The target was the hydrogenase maturation factor HypA, from Bacillaceae.

Target sequence: MHEMALMGEIVHLIEQDARSKEMKQVKKVELLVGTLSNVLPDALQFAFDVYKVQADNCLTADAELVIHMERARAICAICGKEYEPATKITQCPTCLLPSGNIVAGETFRILAYEGSLTT

Starting minibinder sequence: MPRYQLTVTVRALGDGDEELVRTREVRPDGPVIEKRFRDSASDALVSVTVAFDDDGNARVIDVEVEPADDSDLEYEVEAEIRRIN

Modelled complex:
């Protein structure tokens, strides 16, 4: 599953960063996911739940995943109208031409994470 | 485009307090920006203000904590920002 591989990379990156900060347990992960990123939020959640019950990573069994959705935006190169495209193949609603440039909605990244120190 | 990592450690000084470290990527939207978050252990609202100079240096210039309720707890908050690219 595409999202399982993505989550594996996310967990690996967080684990390396957390180790450099002497964190022992990661309790919360926040992702920014664009609506045009070709990433399914429910599949990401499933993948996270699978990883957090494994004994060999930094996630606690009660760790929380928060997915923040980034709304898509396009700007027409002809008339300058800003609109929310449904797909990357987009048409300006005013000009009725494929003149829109995607300016938001393709993001997929770690926004933040939170962990505890050993005490 | 320059990217930065903001790391904030929060500890409410009191009975049973947990110390949490929050890490996030920050990109300068202006010469001074504010990042706010709710600390998961204490439920306090933390605000961190970061300033950027023309050379791409970043520094924390203010940290404010709003307690979750009428708590009189003291807080220890440390914030660090570093460039990552």
């Amino acid at each position: 599953m595409h999202e399982m591989a993505l989550m594996g990379e996310i967990v690996h990156l967080i684990e390396q960063d957390a180790r450099s900060k002497e964190m022992k347990q990661v309790k919360k992960v926040e992702l920014l996911v664009g609506t045009l990123s070709n990433v399914l939020p429910d599949a990401l959640q499933f993948a996270f739940d699978v990883y957090k019950v494994q004994a060999d990573n930094c996630l606690t069994a009660d760790a929380e995943l928060v997915i923040h959705m980034e709304r898509a935006r396009a700007i027409c190169a002809i008339c300058g109208k800003e609109y929310e495209p449904a797909t990357k193949i987009t048409q300006c609603p005013t000009c009725l031409l494929p003149s829109g440039n995607i300016v938001a909605g393709e993001t997929f990244r770690i926004l933040a994470y939170e962990g505890s120190l050993t005490t | 485009m320059p990217r930065y990592q903001l790391t904030v450690t929060v500890r409410a000084l009191g009975d049973g307090d947990e110390e949490l470290v929050r890490t996030r990527e920050v990109r300068p939207d202006g010469p001074v920006i504010e990042k706010r978050f709710r600390d998961s252990a204490s439920d306090a609202l933390v605000s961190v203000t970061v300033a950027f100079d023309d050379d791409g240096n970043a520094r924390v210039i203010d940290v404010e904590v709003e307690p979750a309720d009428d708590s009189d707890l003291e807080y220890e908050v440390e914030a660090e920002i570093r460039r990552i690219n």

Every structure and outcome here came from computation, and none was checked by experiment.

## Mutant 1: Leu20Asn

Here was the call for Leu20Asn: predicted binding was up. On the binder's second strand, leucine had rested against the target's Glu114 and Ser116. Asparagine instead hydrogen-bonded to Glu114, and a polar group probably suited those polar surroundings better. The binder's Arg22 also settled against Glu114, while its Glu18 lost a salt bridge to the target's Lys27. This became the working design.

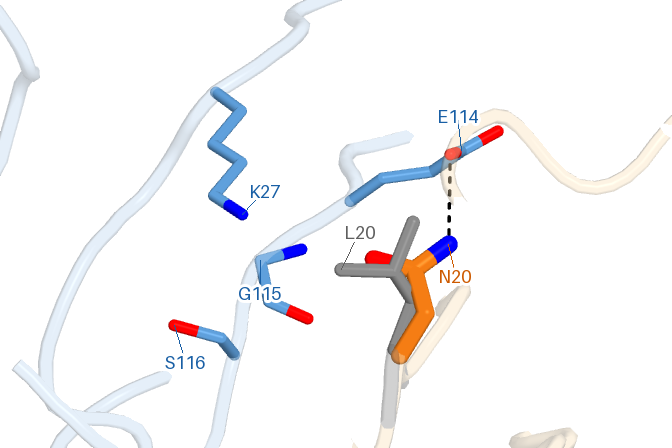
Leu20Asn near the target's Glu114 and Ser116, with the old side chain in gray, the new one in orange and target residues in blue. Throughout, dashed lines are the polar contacts of just the one model drawn; some don't hold up in repeat predictions, and the text doesn't count them.

## Mutant 2: Glu18Gln and Thr23Glu

Provided Glu18Gln and Thr23Glu were present, the binder's hold was predicted to loosen sharply. Glu18, in a loop, had had no lasting contact, whereas Thr23 had packed against the target's Lys21 and Tyr113 and paired with the Tyr113 backbone. The mutant could not be placed reliably on the target. A charge at that packing site was the likelier culprit, but neither mutation was tested alone.

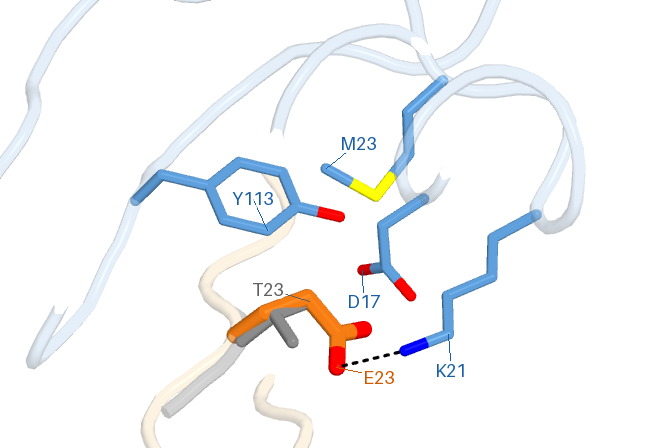
Thr23Glu with the target's Lys21, Met23 and Tyr113.

## Mutant 3: Glu25Asp

The Glu25Asp mutant was expected to bind far less avidly than the working design. Glu25, on the second strand, had formed a salt bridge with the target's Arg109 and paired with the backbone of its Leu111. Aspartate kept no stable contact, and the binder's Thr7 left the target's Lys21. In this sequence context, the shorter acid apparently could not secure that end of the strand.

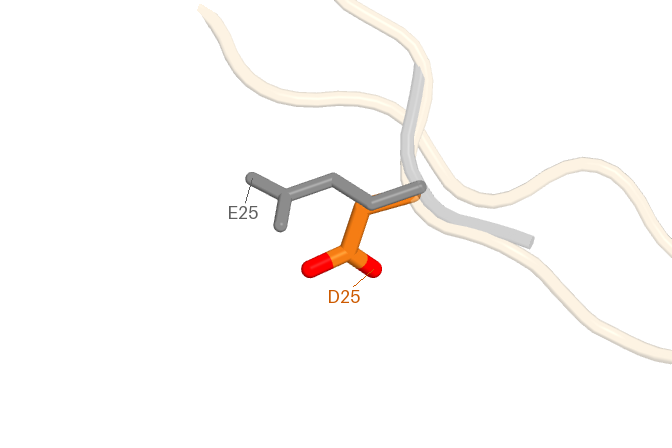
Glu25Asp, with the old binder laid onto the new pose and no target residue near enough to draw.

## Mutant 4: Arg22Phe

For Arg22Phe, the call was a steep fall in predicted binding. Arg22 had reached from the second strand to form salt bridges with the target's Glu30 and Glu114. With phenylalanine, no dependable binding arrangement emerged. A bulky, wholly nonpolar ring was plausibly a poor neighbor for those acids.

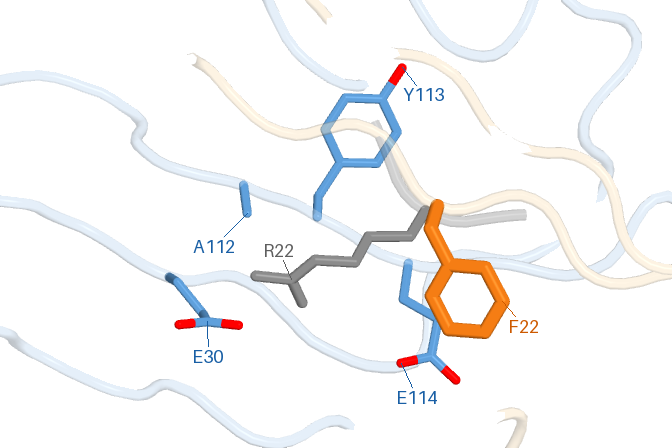
Arg22Phe with the target's Glu30 and Glu114.

## Mutant 5: Arg82Ile

With Arg82Ile present, the predicted grip held steady. Arg82, on the binder's sixth strand, had sat near the target's Lys21, positive beside positive. Isoleucine removed that charge and made no lasting contact, suggesting that the repulsion had cost little. The mutation was not kept.

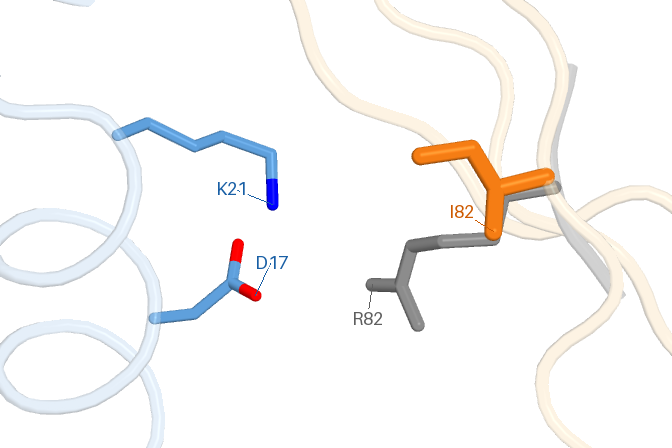
Arg82Ile with the target's Asp17 and Lys21.

## Mutant 6: Thr23Val

The Thr23Val mutant was expected to bind more avidly than the working design. Like threonine, valine packed against the target's Lys21 and Tyr113 and kept the backbone pairing with Tyr113. With the contacts unchanged, the likely explanation was chemical: a methyl in place of a hydroxyl preserved the branched shape while better matching an aromatic ring and lysine's hydrocarbon stem. Val23 joined Asn20 in the working design.

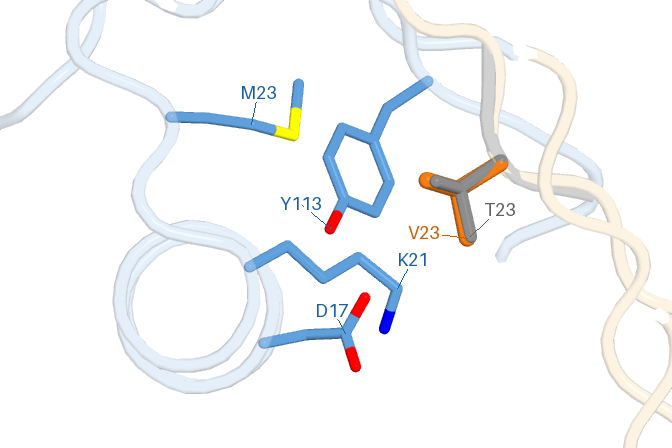
Thr23Val with the target's Lys21 and Tyr113.

## Mutant 7: Arg24Phe and Glu25Asp

The call for Arg24Phe with Glu25Asp was a rise in predicted binding. Arg24 had lain against the target's Leu111 and Ala112, while phenylalanine packed on Ala112 alone. Asp25 gave up glutamate's packing on the target's Arg109 but kept the salt bridge and the backbone bond to Leu111. The binder's Glu19 and Ser40 gained hydrogen bonds involving the backbone, to the target's Leu117 and Glu114 respectively.

Glu25Asp had fared badly on its own, so Phe24, the recently added Val23 or both may have steadied the strand enough to accommodate it. Both mutations were carried forward.

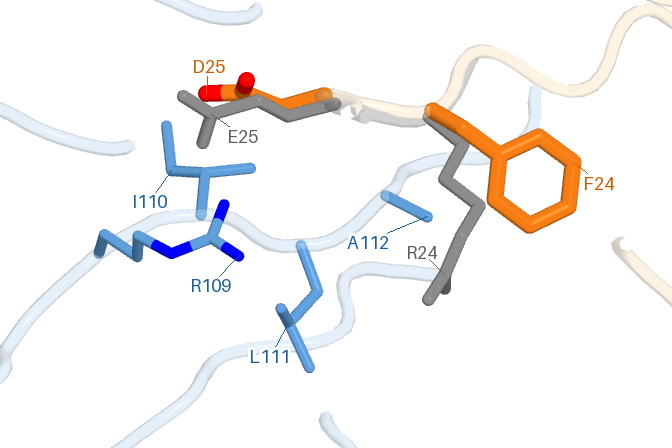
Arg24Phe and Glu25Asp with the target's Arg109, Leu111 and Ala112.

## Mutant 8: Ser40Gly

Given Ser40Gly, the modelled hold stayed about the same. This loop residue lost its side-chain hydrogen bond to the target's Glu114 but kept the backbone one, and the binder's Asn20 gained packing there. The hydroxyl seemed dispensable, though the working design retained it.

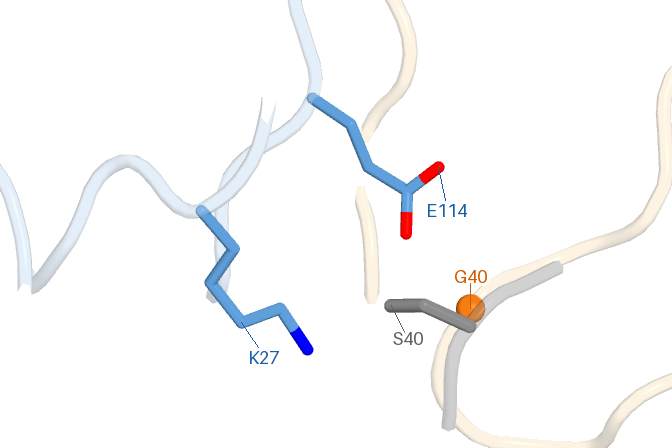
Ser40Gly with the target's Lys27 and Glu114.

## Mutant 9: Asp17Asn

The Asp17Asn mutant was expected to bind much as the working design did. Acid and amide alike only grazed the target's Thr118 from a binder loop, so the charge probably mattered little. The mutation was set aside.

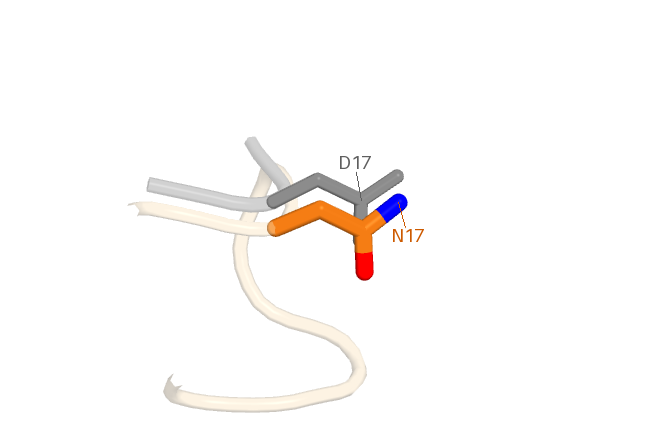
Asp17Asn, with no target residue close enough to show.

## Mutant 10: Val23Tyr

Here was the call for Val23Tyr: predicted binding was down. Tyrosine kept valine's contacts with the target's Lys21 and Tyr113 and also reached its Met23, while the binder's Asn20 gained packing on Glu114. However, the binder's Thr7 lost the target's Lys21, and its Glu19 lost both packing and backbone pairing with Leu117. The large ring seemed to make room for itself at its neighbors' expense.

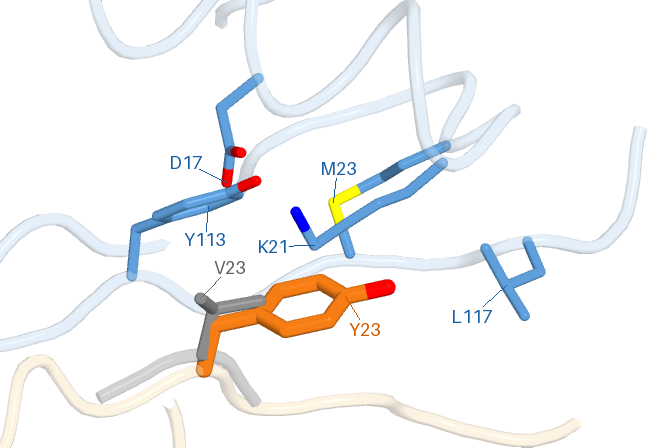
Val23Tyr with the target's Lys21, Met23, Tyr113 and Leu117.

## Mutant 11: Asp17Gln

With Asp17Gln in place, the hold was predicted to remain much the same. Glutamine gave up aspartate's faint touch on the target's Thr118, and the binder's Ser40 picked up a hydrogen bond to the target's Lys27. Neither shift appeared to matter much, and Asp17 stayed.

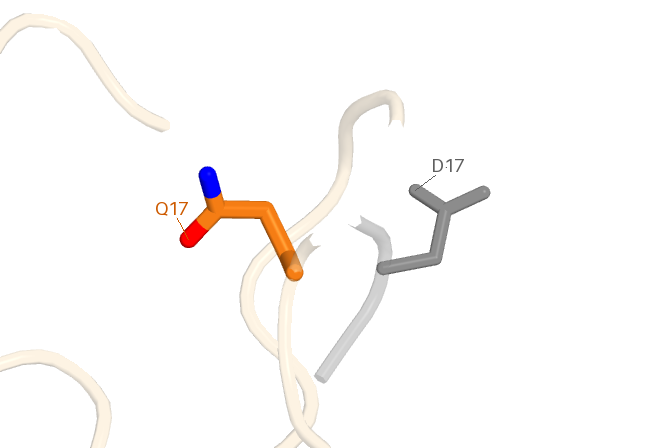
Asp17Gln, with no target residue within drawing range.

## Mutant 12: Arg82Met

The Arg82Met mutant was predicted to bind about as avidly as the working design. Like isoleucine, methionine removed the positive charge near the target's Lys21 without finding a stable contact of its own. It was not adopted.

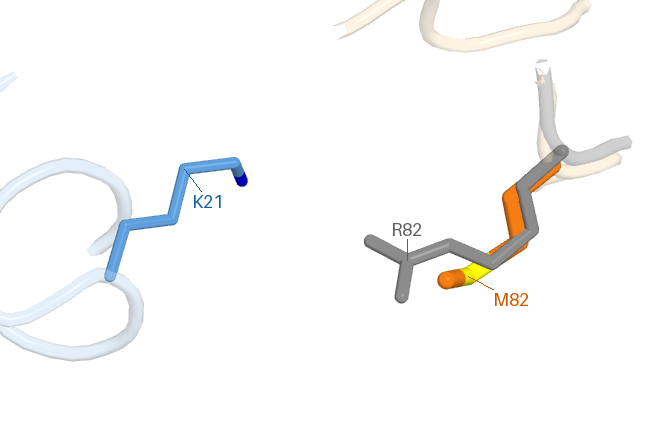
Arg82Met with the target's Lys21.

## Mutant 13: Glu18His

For Glu18His, the call on predicted binding was flat. Glutamate had brushed the target's Lys27 and Thr118, and histidine brushed only Thr118. This loop position seemed too peripheral to count, and the working design stood.

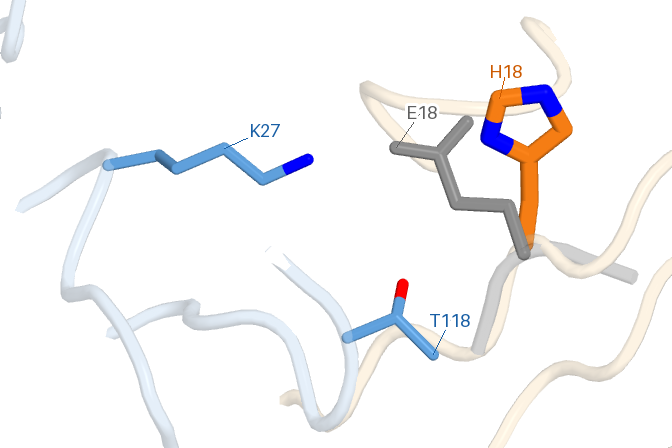
Glu18His with the target's Lys27 and Thr118.

## Mutant 14: Phe24Tyr and Arg38Lys

Provided Phe24Tyr and Arg38Lys were present, the computed grip was essentially unchanged. Tyrosine packed on the target's Ala112 as phenylalanine had, and lysine, on the binder's third strand, skimmed the target's Glu114 as arginine had. These conservative swaps preserved the contacts, and neither was kept.

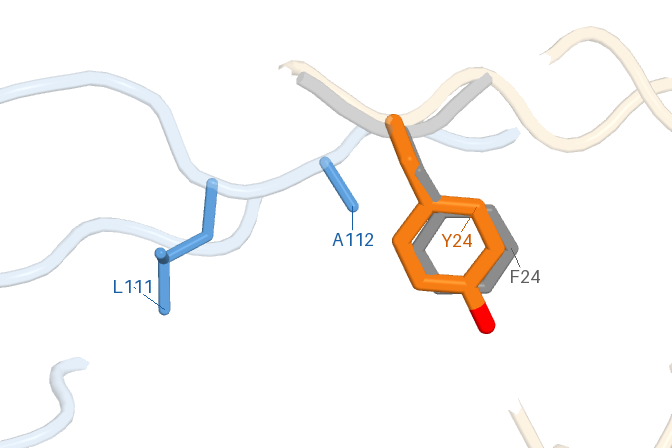
Phe24Tyr with the target's Leu111 and Ala112.

## Mutant 15: Asn20Leu and Val23Gln

The mutant carrying Asn20Leu and Val23Gln was expected to bind far less avidly than the working design. Leucine traded asparagine's hydrogen bonds with the target's Lys27 and Glu114 for packing on Glu114 and Ser116. Glutamine kept valine's contacts and extended to the target's Met23, and, as with tyrosine, the binder's Thr7 lost Lys21. The binder's Ser40 gained a hydrogen bond to the target's Lys28 but lost its backbone bond to Glu114. Both mutations undid earlier gains, so both may have contributed.

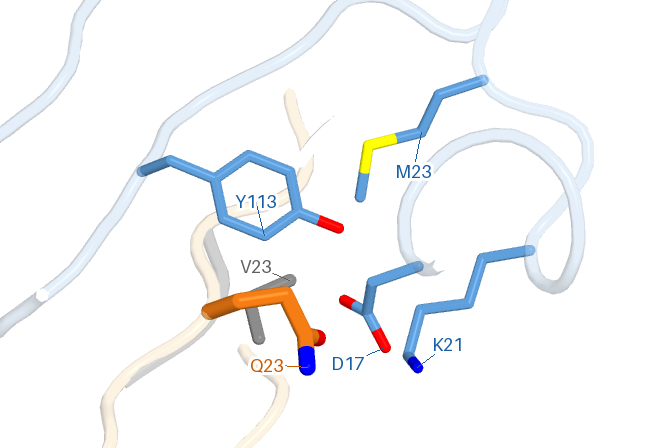
Val23Gln with the target's Lys21, Met23 and Tyr113.

## Mutant 16: Arg22His and Phe24Leu

The call for Arg22His with Phe24Leu was level predicted binding. Histidine packed on the target's Glu114, giving up arginine's salt bridges to Glu30 and Glu114 but also its unfavorable closeness to Lys28. Leucine only grazed the target's Leu111 and Ala112, where phenylalanine had packed on Ala112. The binder's Asn20 and Asp25 gained packing on Glu114 and Leu111 respectively.

The salt bridges thus seemed replaceable here, and histidine's smaller, polar ring may have fitted where Phe22 had not. Neither mutation was carried forward.

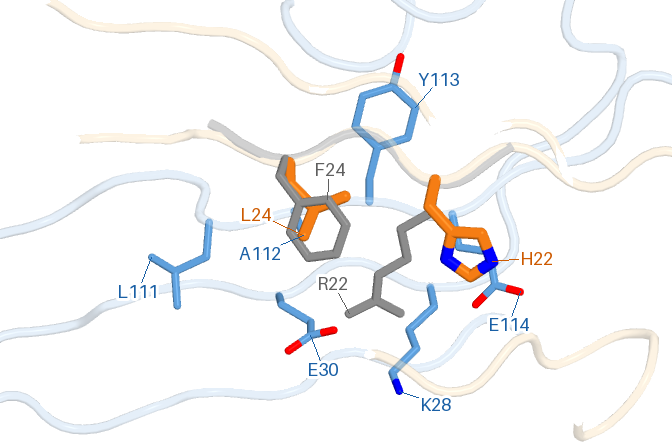
Arg22His and Phe24Leu with the target's Lys28, Glu30, Ala112 and Glu114.

## Mutant 17: Val21Ala and Arg27Ile

Given Val21Ala and Arg27Ile, the predicted hold barely moved. Alanine, on the second strand, lost valine's packing on the target's Met23 and Leu117 but still paired with the Gly115 backbone. Isoleucine, in a loop, packed on the target's Arg109 as arginine had, without the repulsion. The binder's Glu19 gained a backbone hydrogen bond to the target's Thr118. Gains and losses may have cancelled, or all been small, and the pair was not kept.

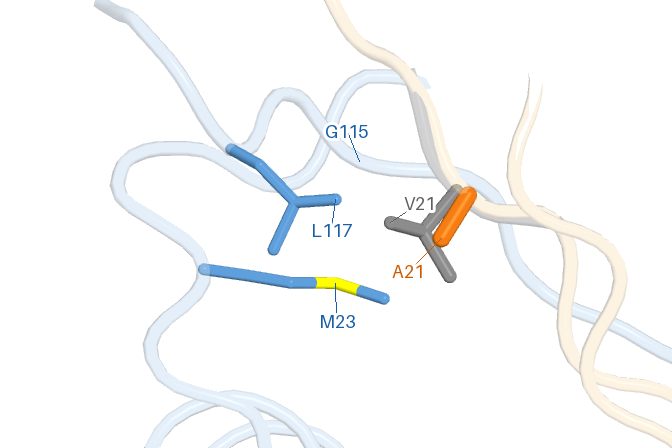
Val21Ala with the target's Met23, Gly115 and Leu117.

## Mutant 18: Val23Leu and Asp25Phe

The mutant with Val23Leu and Asp25Phe was expected to bind much less avidly than the working design. Val23 had packed on the target's Lys21 and Tyr113, Asp25 had formed a salt bridge with its Arg109, and both had paired with its backbone. The mutant found no trustworthy position on the target. Extra bulk at 23, loss of the acid at 25 or both could have been responsible.

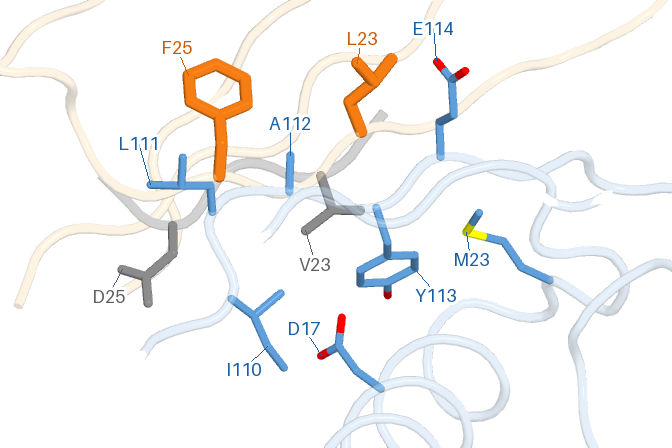
Val23Leu and Asp25Phe with the target's Met23, Leu111 and Tyr113.

## What the target wanted

The best design overall carried Leu20Asn, Thr23Val, Arg24Phe and Glu25Asp. It was predicted to bind far better than the start, with a confidently modelled interface.

Final sequence: MPRYQLTVTVRALGDGDEENVRVFDVRPDGPVIEKRFRDSASDALVSVTVAFDDDGNARVIDVEVEPADDSDLEYEVEAEIRRIN

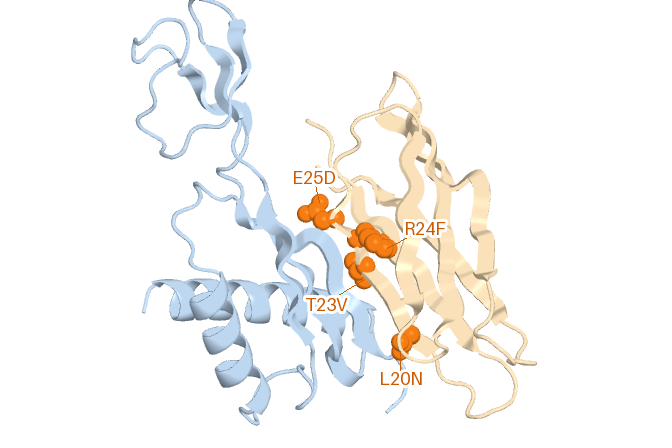
The final complex, with the target in pale blue, the binder in pale orange and the side chains that differ from the start as orange spheres.

The predictions favored a binder strand running alongside the target's, with binder residues 19, 21, 23 and 25 paired to the backbones of Leu117, Gly115, Tyr113 and Leu111. Beside it, the binder's Gln5 hydrogen-bonded to the target's helical Asp17 and Lys21, and its Thr7 packed on Lys21, though neither was varied.

Along that strand, they favored polar asparagine over leucine at 20, facing the target's Lys27 and Glu114, and small, branched, nonpolar valine at 23, against its Lys21 and Tyr113. At 22, near the target's acids, arginine served, as did histidine in a double mutant. Position 24 accepted phenylalanine, tyrosine or leucine by the target's Ala112. At 25, they favored an acid facing the target's Arg109, with aspartate succeeding only alongside Val23 and a hydrophobic residue at 24. Changes at binder positions 17, 18, 40 and 82 made little difference on their own.

What the predictions disfavored was phenylalanine at 22 and tyrosine at 23. Glutamate, glutamine or leucine at 23 and phenylalanine at 25 also looked worth avoiding, though each was seen only together with another mutation.